# Antibody swaps against ribosomal RNA small subunit methyltransferase E

This site poses a problem of mixed chemistry. A loop and the neighbouring strands expose greasy side chains and backbone groups among several arginines, so a binder must cover nonpolar surface while accommodating hydrogen bonds and charge. The target is ribosomal RNA small subunit methyltransferase E from Gammaproteobacteria, possibly a single domain of it, and the binder is an antibody Fv.

Target sequence: MRIPRIHHPERLIVGSQIALSDDAANHVGRVLRMTAGQHLQLFDGSNQVFDAVITEAGKKTLRLRCSVANLTIGNRRCISI

Starting Fv: VH: EVQLQQSGAELVRPGALVKLSCKASGFTFTNYAMHWVKQRPEQGLELIGWINPYQGKAIYDPKFQDKASITADTSSNTAYLQLSSLTSEDTAVYYCARFDILYFDYWGQGTTLTVSS VL: DIKMTQSPSSMSASLGESVTITCKASRDIKNFLSWYQQKPWKSPKTLIYYSNQLADGVPSRFSGSGSGQDYSLTISSLESDDTATYYCLQDKDDLSTFGSGTKLELK

In silico complex, binder last:
């Protein structure tokens, strides 16, 4: 299974929840059918990869919380759809 | 090594204002939200709020909206908790803590605030 | 917003016994729950996160379970060092909420 990697247009912060853009939320929530507790990856303009857990997957919103990813991320498994 | 070093104990009078500090080291301060937690004697833990130190924006539990002000100084890697209009209800230990994805992974040592006439 | 009801408020137990502490959330928190141990004059220490994941360095005699609104922490083979106050925390919302705590004393 492949872990989705989603661009986020604002600087990410570890330990707070953020909302994805409408397009990203639709992709993750409706196209990929991901739900709370599932993991994905984010990147922002810092060239850093973040691990993220979905905290809420609603009709119009997808919220998540992130951590700084280990650069050797090939060992991570995310159970998507 | 990650450390959160908090300021020393405070003894203050009712109605005063106090500013507690939490100096971070061992990690990139602007990458992590910083939380503040109150613990009254013989009582449990309560979240006051947290700050995004990159944006300088804080979020508060409604119980503390009119009591607390959380700020951060990125030049000194220090988060601050300011408490106003102090009463005996504010006598507590105050912790700063870092939340990483699913849990609080590092805590400061706590600052004891005593509000006494 | 999300209220956490933790029970019991206190308990006593003997060395080698097992005890269970419970937390009930006011709504489904989807396993976004952690357990903390706090000894007198010390900062809290993480035991369990995401309902049942053991934090690094925590003995396996600590275990978590539950889903939805109902969660529990089980401590088996109690040792004297387990005398502490235990808290659950929901992190489903941006504003986390602690349970009221359970004080555990060893006889």
């Amino acid at each position: 299974m492949r872990i989705p990697r989603i661009h986020h247009p604002e600087r990410l912060i570890v330990g707070s929840q953020i909302a994805l853009s409408d397009d990203a939320a639709n992709h993750v929530g409706r196209v990929l059918r991901m739900t709370a507790g599932q993991h994905l990856q984010l990147f922002d303009g810092s060239n850093q990869v973040f691990d993220a857990v979905i905290t809420e997957a609603g009709k119009k919103t997808l919220r998540l919380r992130c951590s700084v990813a280990n650069l050797t991320i090939g060992n991570r498994r995310c159970i998507s759809i | 090594e990650v450390q959160l070093q908090q300021s020393g104990a405070e003894l203050v009078r009712p109605g005063a204002l106090v500013k507690l500090s939490c100096k971070a080291s061992g990690f990139t301060f602007t990458n992590y939200a910083m939380h503040w937690v109150k613990q009254r004697p013989e009582q449990g833990l309560e979240l006051i709020g947290w700050i995004n130190p990159y944006q300088g924006k804080a979020i508060y539990d409604p119980k503390f909206q009119d009591k607390a002000s959380i700020t951060a100084d990125t030049s000194s890697n220090t988060a601050y908790l300011q408490l106003s209009s102090l009463t005996s209800e504010d006598t507590a230990v105050y912790y700063c803590a870092r939340f990483d994805i699913l849990y609080f992974d590092y805590w400061g040592q706590g600052t004891t605030l005593t509000v006494s006439s | 917003d999300i209220k956490m009801t933790q029970s019991p408020s206190s308990m006593s137990a003997s060395l080698g016994e097992s005890v269970t502490i419970t937390c009930k959330a006011s709504r489904d928190i989807k396993n976004f729950l952690s357990w903390y141990q706090q000894k007198p004059w010390k900062s809290p220490k993480t035991l369990i996160y995401y309902s049942n994941q053991l934090a690094d360095g925590v003995p396996s005699r600590f275990s978590g379970s539950g889903s939805g609104q109902d969660y529990s922490l089980t401590i088996s083979s109690l040792e004297s060092d387990d005398t502490a106050t235990y808290y659950c925390l929901q992190d489903k919302d941006d504003l986390s909420t602690f349970g009221s705590g359970t004080k555990l004393e060893l006889k």

Every structure and binding outcome here is computed, and none is measured. Antibody residues are marked HC or LC for the heavy or light chain, and unmarked residues are the target's. Numbering runs sequentially along each chain. The starting Fv is the first running best.

## 1. CDR-H2 and CDR-L1

Binding is assessed for HC P53->F + LC F32->M, and the mutant is predicted to bind far less strongly than the running best. Originally, HC P53 rests against I13, and LC F32 covers V53 and T55. The mutant cannot be placed reliably. Losing either the rigid proline or the flat aromatic face could be responsible.

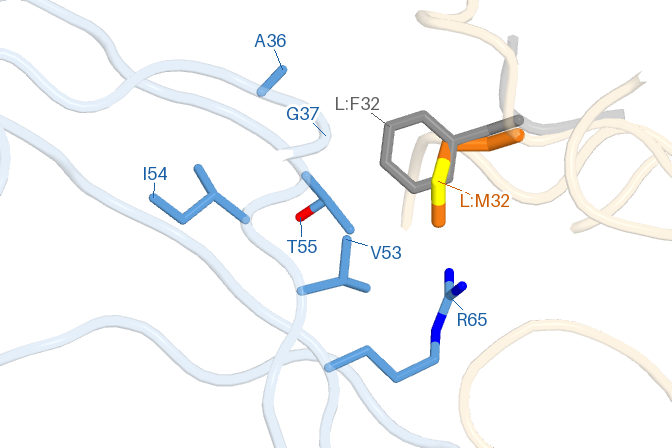
LC F32->M overlaid on the earlier design's pose near V53 and T55, with the old side chain gray, the new one orange and target residues blue. In every panel, a dashed line is a polar contact in that particular model; the discussion ignores those that don't recur across predictions.

## 2. CDR-H1 and CDR-H2

The predicted effect of HC N31->L + HC Y54->R on affinity is beneficial. HC L31 gives up the asparagine's hydrogen bond to R11 but keeps the backbone pairing with V14. HC R54 lies against R11, as the tyrosine does, and adds a hydrogen bond to the L12 backbone, which may outweigh the repulsion between the arginines. Elsewhere, LC D94 stops leaning on Q17. Both swaps carry forward, with the credit unassigned.

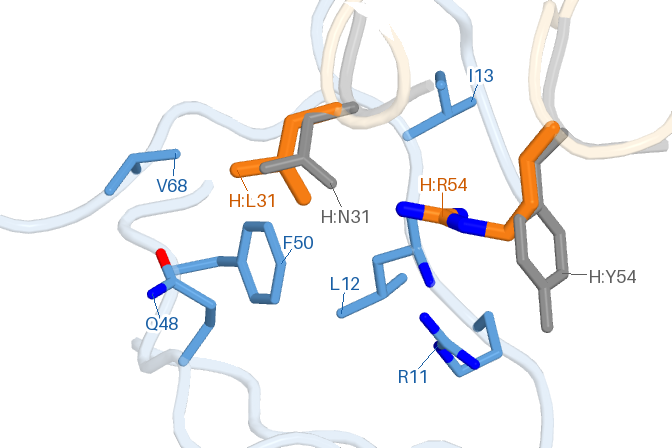
HC N31->L + HC Y54->R with R11, L12, I13 and F50.

## 3. CDR-H3 and CDR-L3

If we introduce HC I101->Y + LC D94->S, we can expect much looser binding. In the running best, HC I101 sits against D51, A52, V53, C66 and S67, while LC D94 forms a salt bridge with R63. Serine cannot supply that charge, but without a trustworthy model of the complex, neither swap can be singled out.

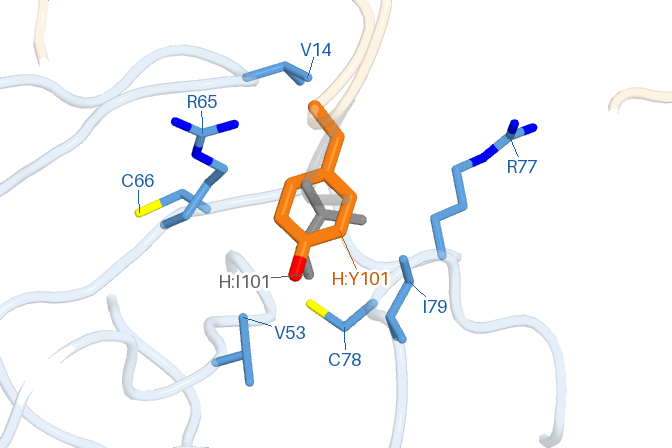
HC I101->Y with V53, R65, C66 and R77.

## 4. CDR-H3 and CDR-L3

In silico, the affinity of HC I101->Y + LC D91->N + LC D93->R improves over the running best. HC Y101 keeps most of the isoleucine's strand contacts and reaches farther, hydrogen bonding to H39 and the R77 backbone. LC N91 loses the salt bridge to R65 but retains a backbone hydrogen bond to it. The backbone hydrogen bond at LC 93 moves from Q17 to R65. HC H35 now meets G15, while the LC D94 bridge to R63 and the LC Y50 contact with G37 disappear.

All three swaps carry forward. Tyrosine is evidently acceptable at HC 101, so mutant 3 probably suffers from LC D94->S or from that particular combination.

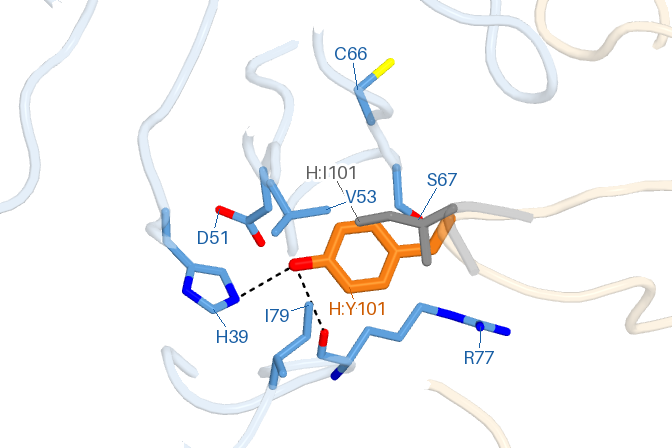
HC I101->Y with H39, V53, C66, S67 and R77.

## 5. CDR-H3

With HC D100->E, the modelled grip on the target loosens. Glutamate still hydrogen bonds to S67 but loses the aspartate's contact with V14, and HC H35 leaves G15. HC Y101 gains contacts with D51 and R65, without rescuing the mutant. The shorter acid seems to fit better between loop and strand.

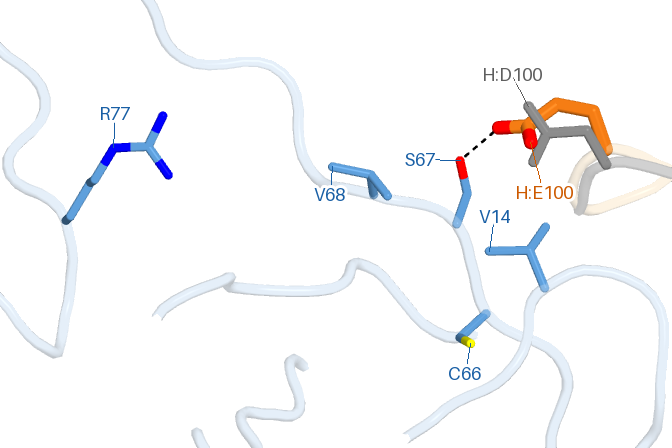
HC D100->E with V14, C66 and S67.

## 6. CDR-H1, CDR-H3 and CDR-L1

The HC Y32->R + HC F99->G + LC F32->W mutant is predicted to bind far less strongly than the running best. The original aromatics cover V14 (HC Y32), G15 and R65 (HC F99), and V53 and T55 (LC F32). No dependable binding arrangement emerges, and added charge, a cavity or excess bulk could each contribute.

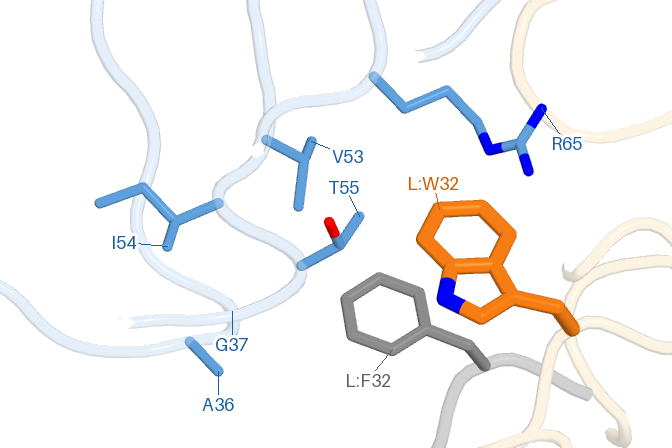
LC F32->W with V53, I54 and T55.

## 7. CDR-H3

The expected effect of HC D100->G on affinity is strongly detrimental. Glycine only grazes V14 and G15, and the hydrogen bond to S67 is gone. HC H35 also loses G15, and LC K92 loses its hydrogen bond to the T55 backbone. The aspartate may therefore steady the interface beyond its own contacts.

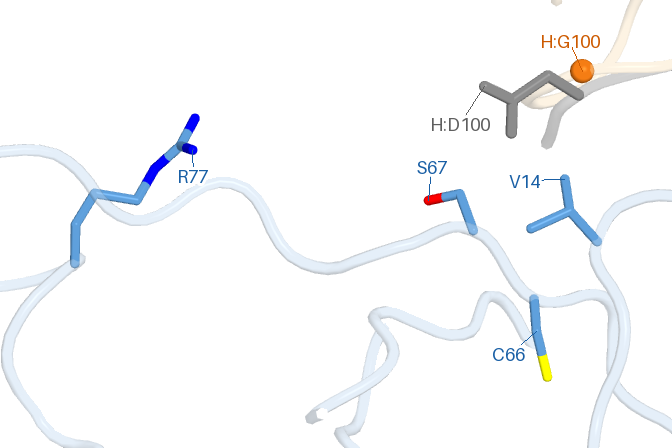
HC D100->G with V14, C66 and S67.

## 8. CDR-H2

If we introduce the reversion HC R54->Y, the prediction is much looser binding. Tyrosine lies against R11, hydrogen bonds to it and removes the like-charge pairing, yet it loses the bond to the L12 backbone. That bond appears to matter more than the repulsion. This isolated swap suggests that HC R54 contributes to the gain in mutant 2.

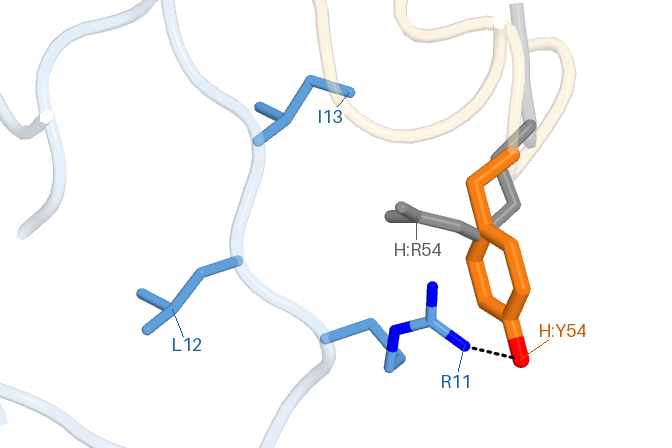
HC R54->Y with R11, L12 and I13.

## 9. CDR-H1 and CDR-H3

In silico, the affinity of HC Y32->F + HC F99->M declines relative to the running best. HC F32 preserves the V14 contact. HC M99 still touches G15 but no longer covers R65, which HC L102 now meets, and HC H35 loses G15. The contacts point toward HC 99, although the swaps are not separated.

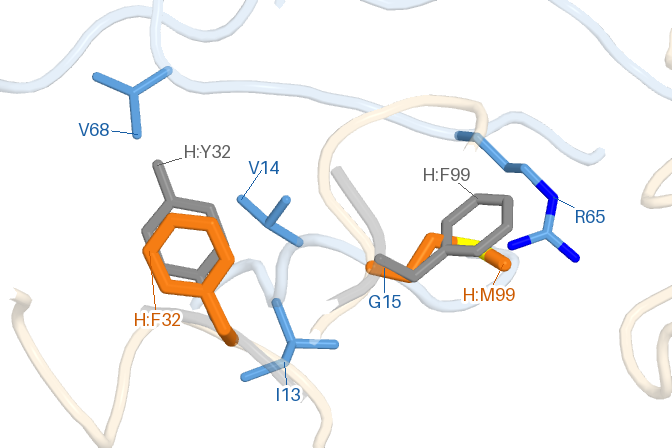
HC Y32->F + HC F99->M with V14, G15 and R65.

## 10. CDR-H3

With HC F99->I, the predicted grip loosens. Like methionine, isoleucine keeps G15 and loses R65, and here the swap is alone. Hydrophobicity seems insufficient: phenylalanine offers both reach and a flat face, which suits an arginine neighbour.

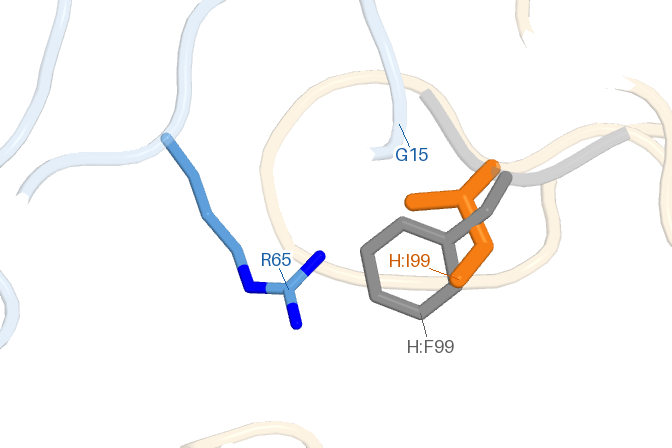
HC F99->I with G15 and R65.

## 11. CDR-H3

The HC Y101->H mutant is computed to bind less strongly than the running best. Histidine touches V53, R65, C66 and S67 but loses A52 and the hydrogen bonds to H39 and the R77 backbone. HC D100 also leaves V14 and HC H35 leaves G15, while LC Y50 regains G37. The smaller, more polar ring probably fills this patch less well.

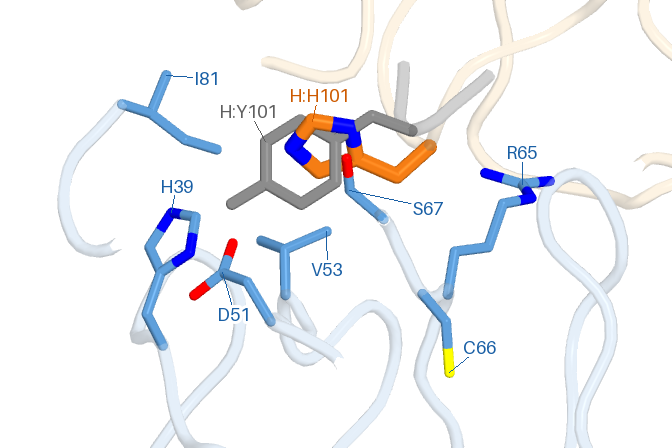
HC Y101->H with H39, V53, R65, C66 and S67.

## 12. CDR-H1 and CDR-H3

The predicted effect of HC H35->T + HC F99->E on affinity is strongly detrimental. HC T35 has no lasting target contact, whereas the histidine meets G15. HC E99 keeps G15 and forms a salt bridge with R65. That bridge may not repay the cost of burying an acid in place of a ring, though the lost histidine could also explain the drop.

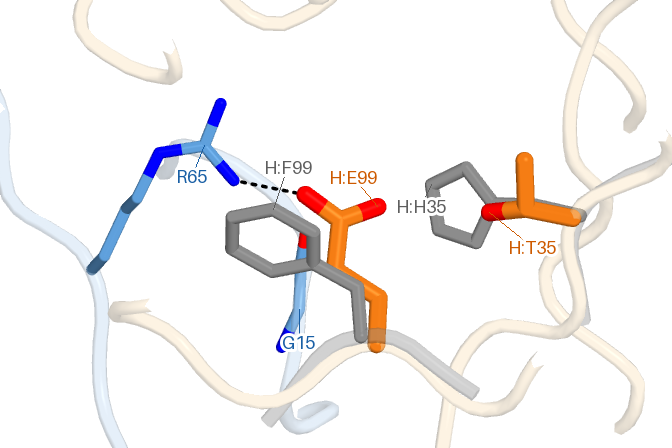
HC H35->T + HC F99->E with G15 and R65.

## 13. CDR-H1 and CDR-H3

If we introduce HC L31->S + HC F99->Q + HC Y103->M, much looser binding is expected. In the running best, HC L31 touches F50 and pairs with the V14 backbone, HC F99 covers G15 and R65, and HC Y103 makes no persistent target contact. The mutant finds no reliable placement. Making two nonpolar contact residues polar is a plausible cause, but it is not isolated.

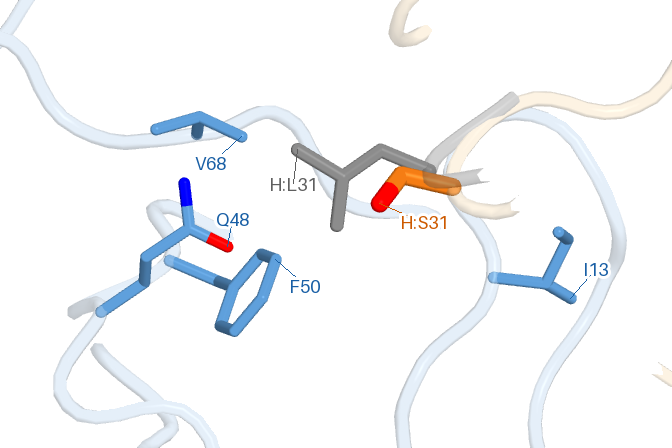
HC L31->S with I13, Q48, F50 and V68.

## 14. CDR-L3

In silico, the affinity of LC K92->Q improves over the running best. Glutamine keeps the hydrogen bonds to Q17 and the T55 backbone and also settles against T55. This closer fit, perhaps helped by shedding a positive charge at an arginine-rich site, may explain the gain, even though LC R93 now approaches the like-charged R63. The swap carries forward.

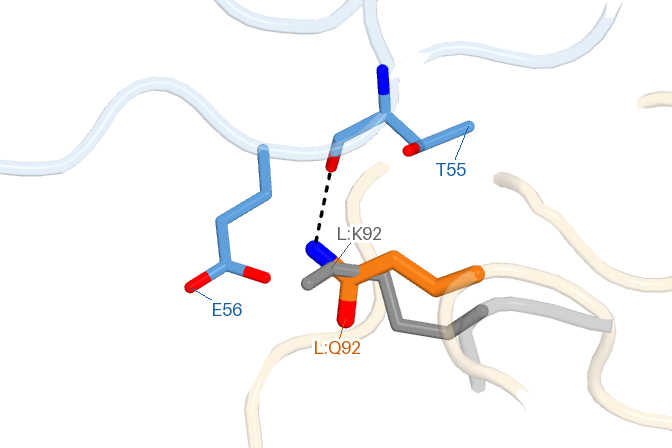
LC K92->Q with T55 and E56.

## 15. CDR-H3

With HC D100->G in this new background, the modelled grip loosens sharply. Glycine again forfeits S67 and scarcely reaches V14. HC A33 and HC H35 lose G15, and HC W50 loses S16. HC L31 gains Q48, and HC R54 gains I13 and a salt bridge to D44, but these evidently do not compensate.

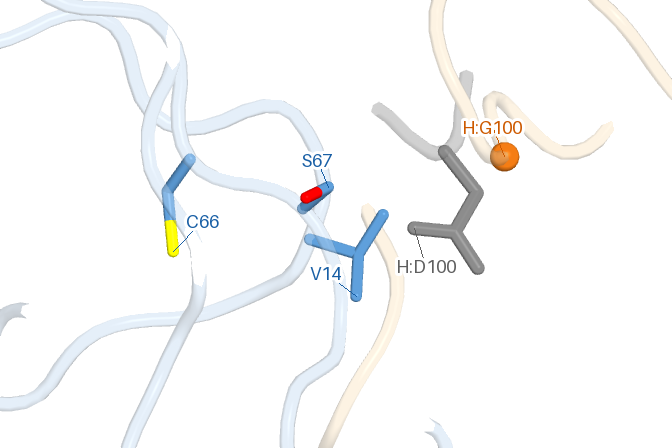
HC D100->G with V14, C66 and S67.

## 16. CDR-H1

The HC A33->P mutant is predicted to bind far less strongly than the running best. HC A33 touches G15 and forms a backbone hydrogen bond with V14. Proline lacks an amide hydrogen and restricts the backbone, so it probably disrupts this pairing, although no credible complex is available to confirm that.

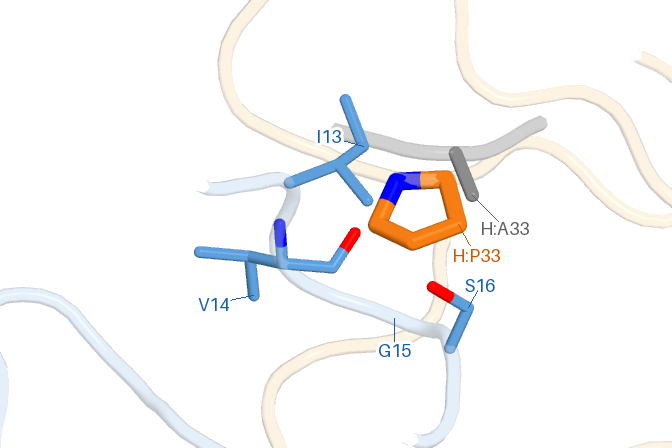
HC A33->P overlaid on the earlier design's pose near I13, V14, G15 and S16.

## The resulting design

The best design is mutant 14, which carries HC N31->L + HC Y54->R + HC I101->Y + LC D91->N + LC K92->Q + LC D93->R. Its interface is confidently modelled, and it is predicted to bind far more strongly than the starting Fv.

Final Fv: VH: EVQLQQSGAELVRPGALVKLSCKASGFTFTLYAMHWVKQRPEQGLELIGWINPRQGKAIYDPKFQDKASITADTSSNTAYLQLSSLTSEDTAVYYCARFDYLYFDYWGQGTTLTVSS VL: DIKMTQSPSSMSASLGESVTITCKASRDIKNFLSWYQQKPWKSPKTLIYYSNQLADGVPSRFSGSGSGQDYSLTISSLESDDTATYYCLQNQRDLSTFGSGTKLELK

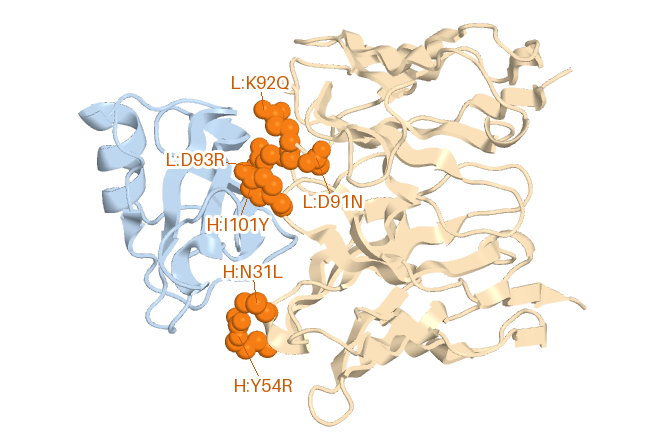
The whole final complex, with the target pale blue, the binder pale orange and side chains that differ from the start as orange spheres.

## What the target wants

Along the target's loop, the predictions favor backbone recognition. HC L31 and HC A33 pair with V14, HC H35 bonds to the G15 backbone, and HC R54 reaches the L12 backbone despite nearby R11. The leucine also covers F50 and V68, though its benefit is never isolated.

At the centre, they favor an aromatic at HC 99 against G15 and R65, a short acid at HC 100 between V14 and S67, and tyrosine at HC 101 over A52, V53, C66 and S67. The tyrosine's bonds to H39 and R77 are absent from the final model, so its coverage of the strands is the more consistent feature.

In the light chain, they favor neutral glutamine at LC 92 beside T55. The final model also has LC F32 over V53 and T55, LC N91 bonding to R65 through backbone, and salt bridges from LC R93 to E56 and LC D94 to R65, none of them tested alone.

The predictions argue against proline at HC 33, tyrosine at HC 54, nonaromatic residues at HC 99, glycine or a longer acid at HC 100, and histidine at HC 101. Charge matching alone is a poor guide here, and close fit and backbone hydrogen bonds appear to count for more.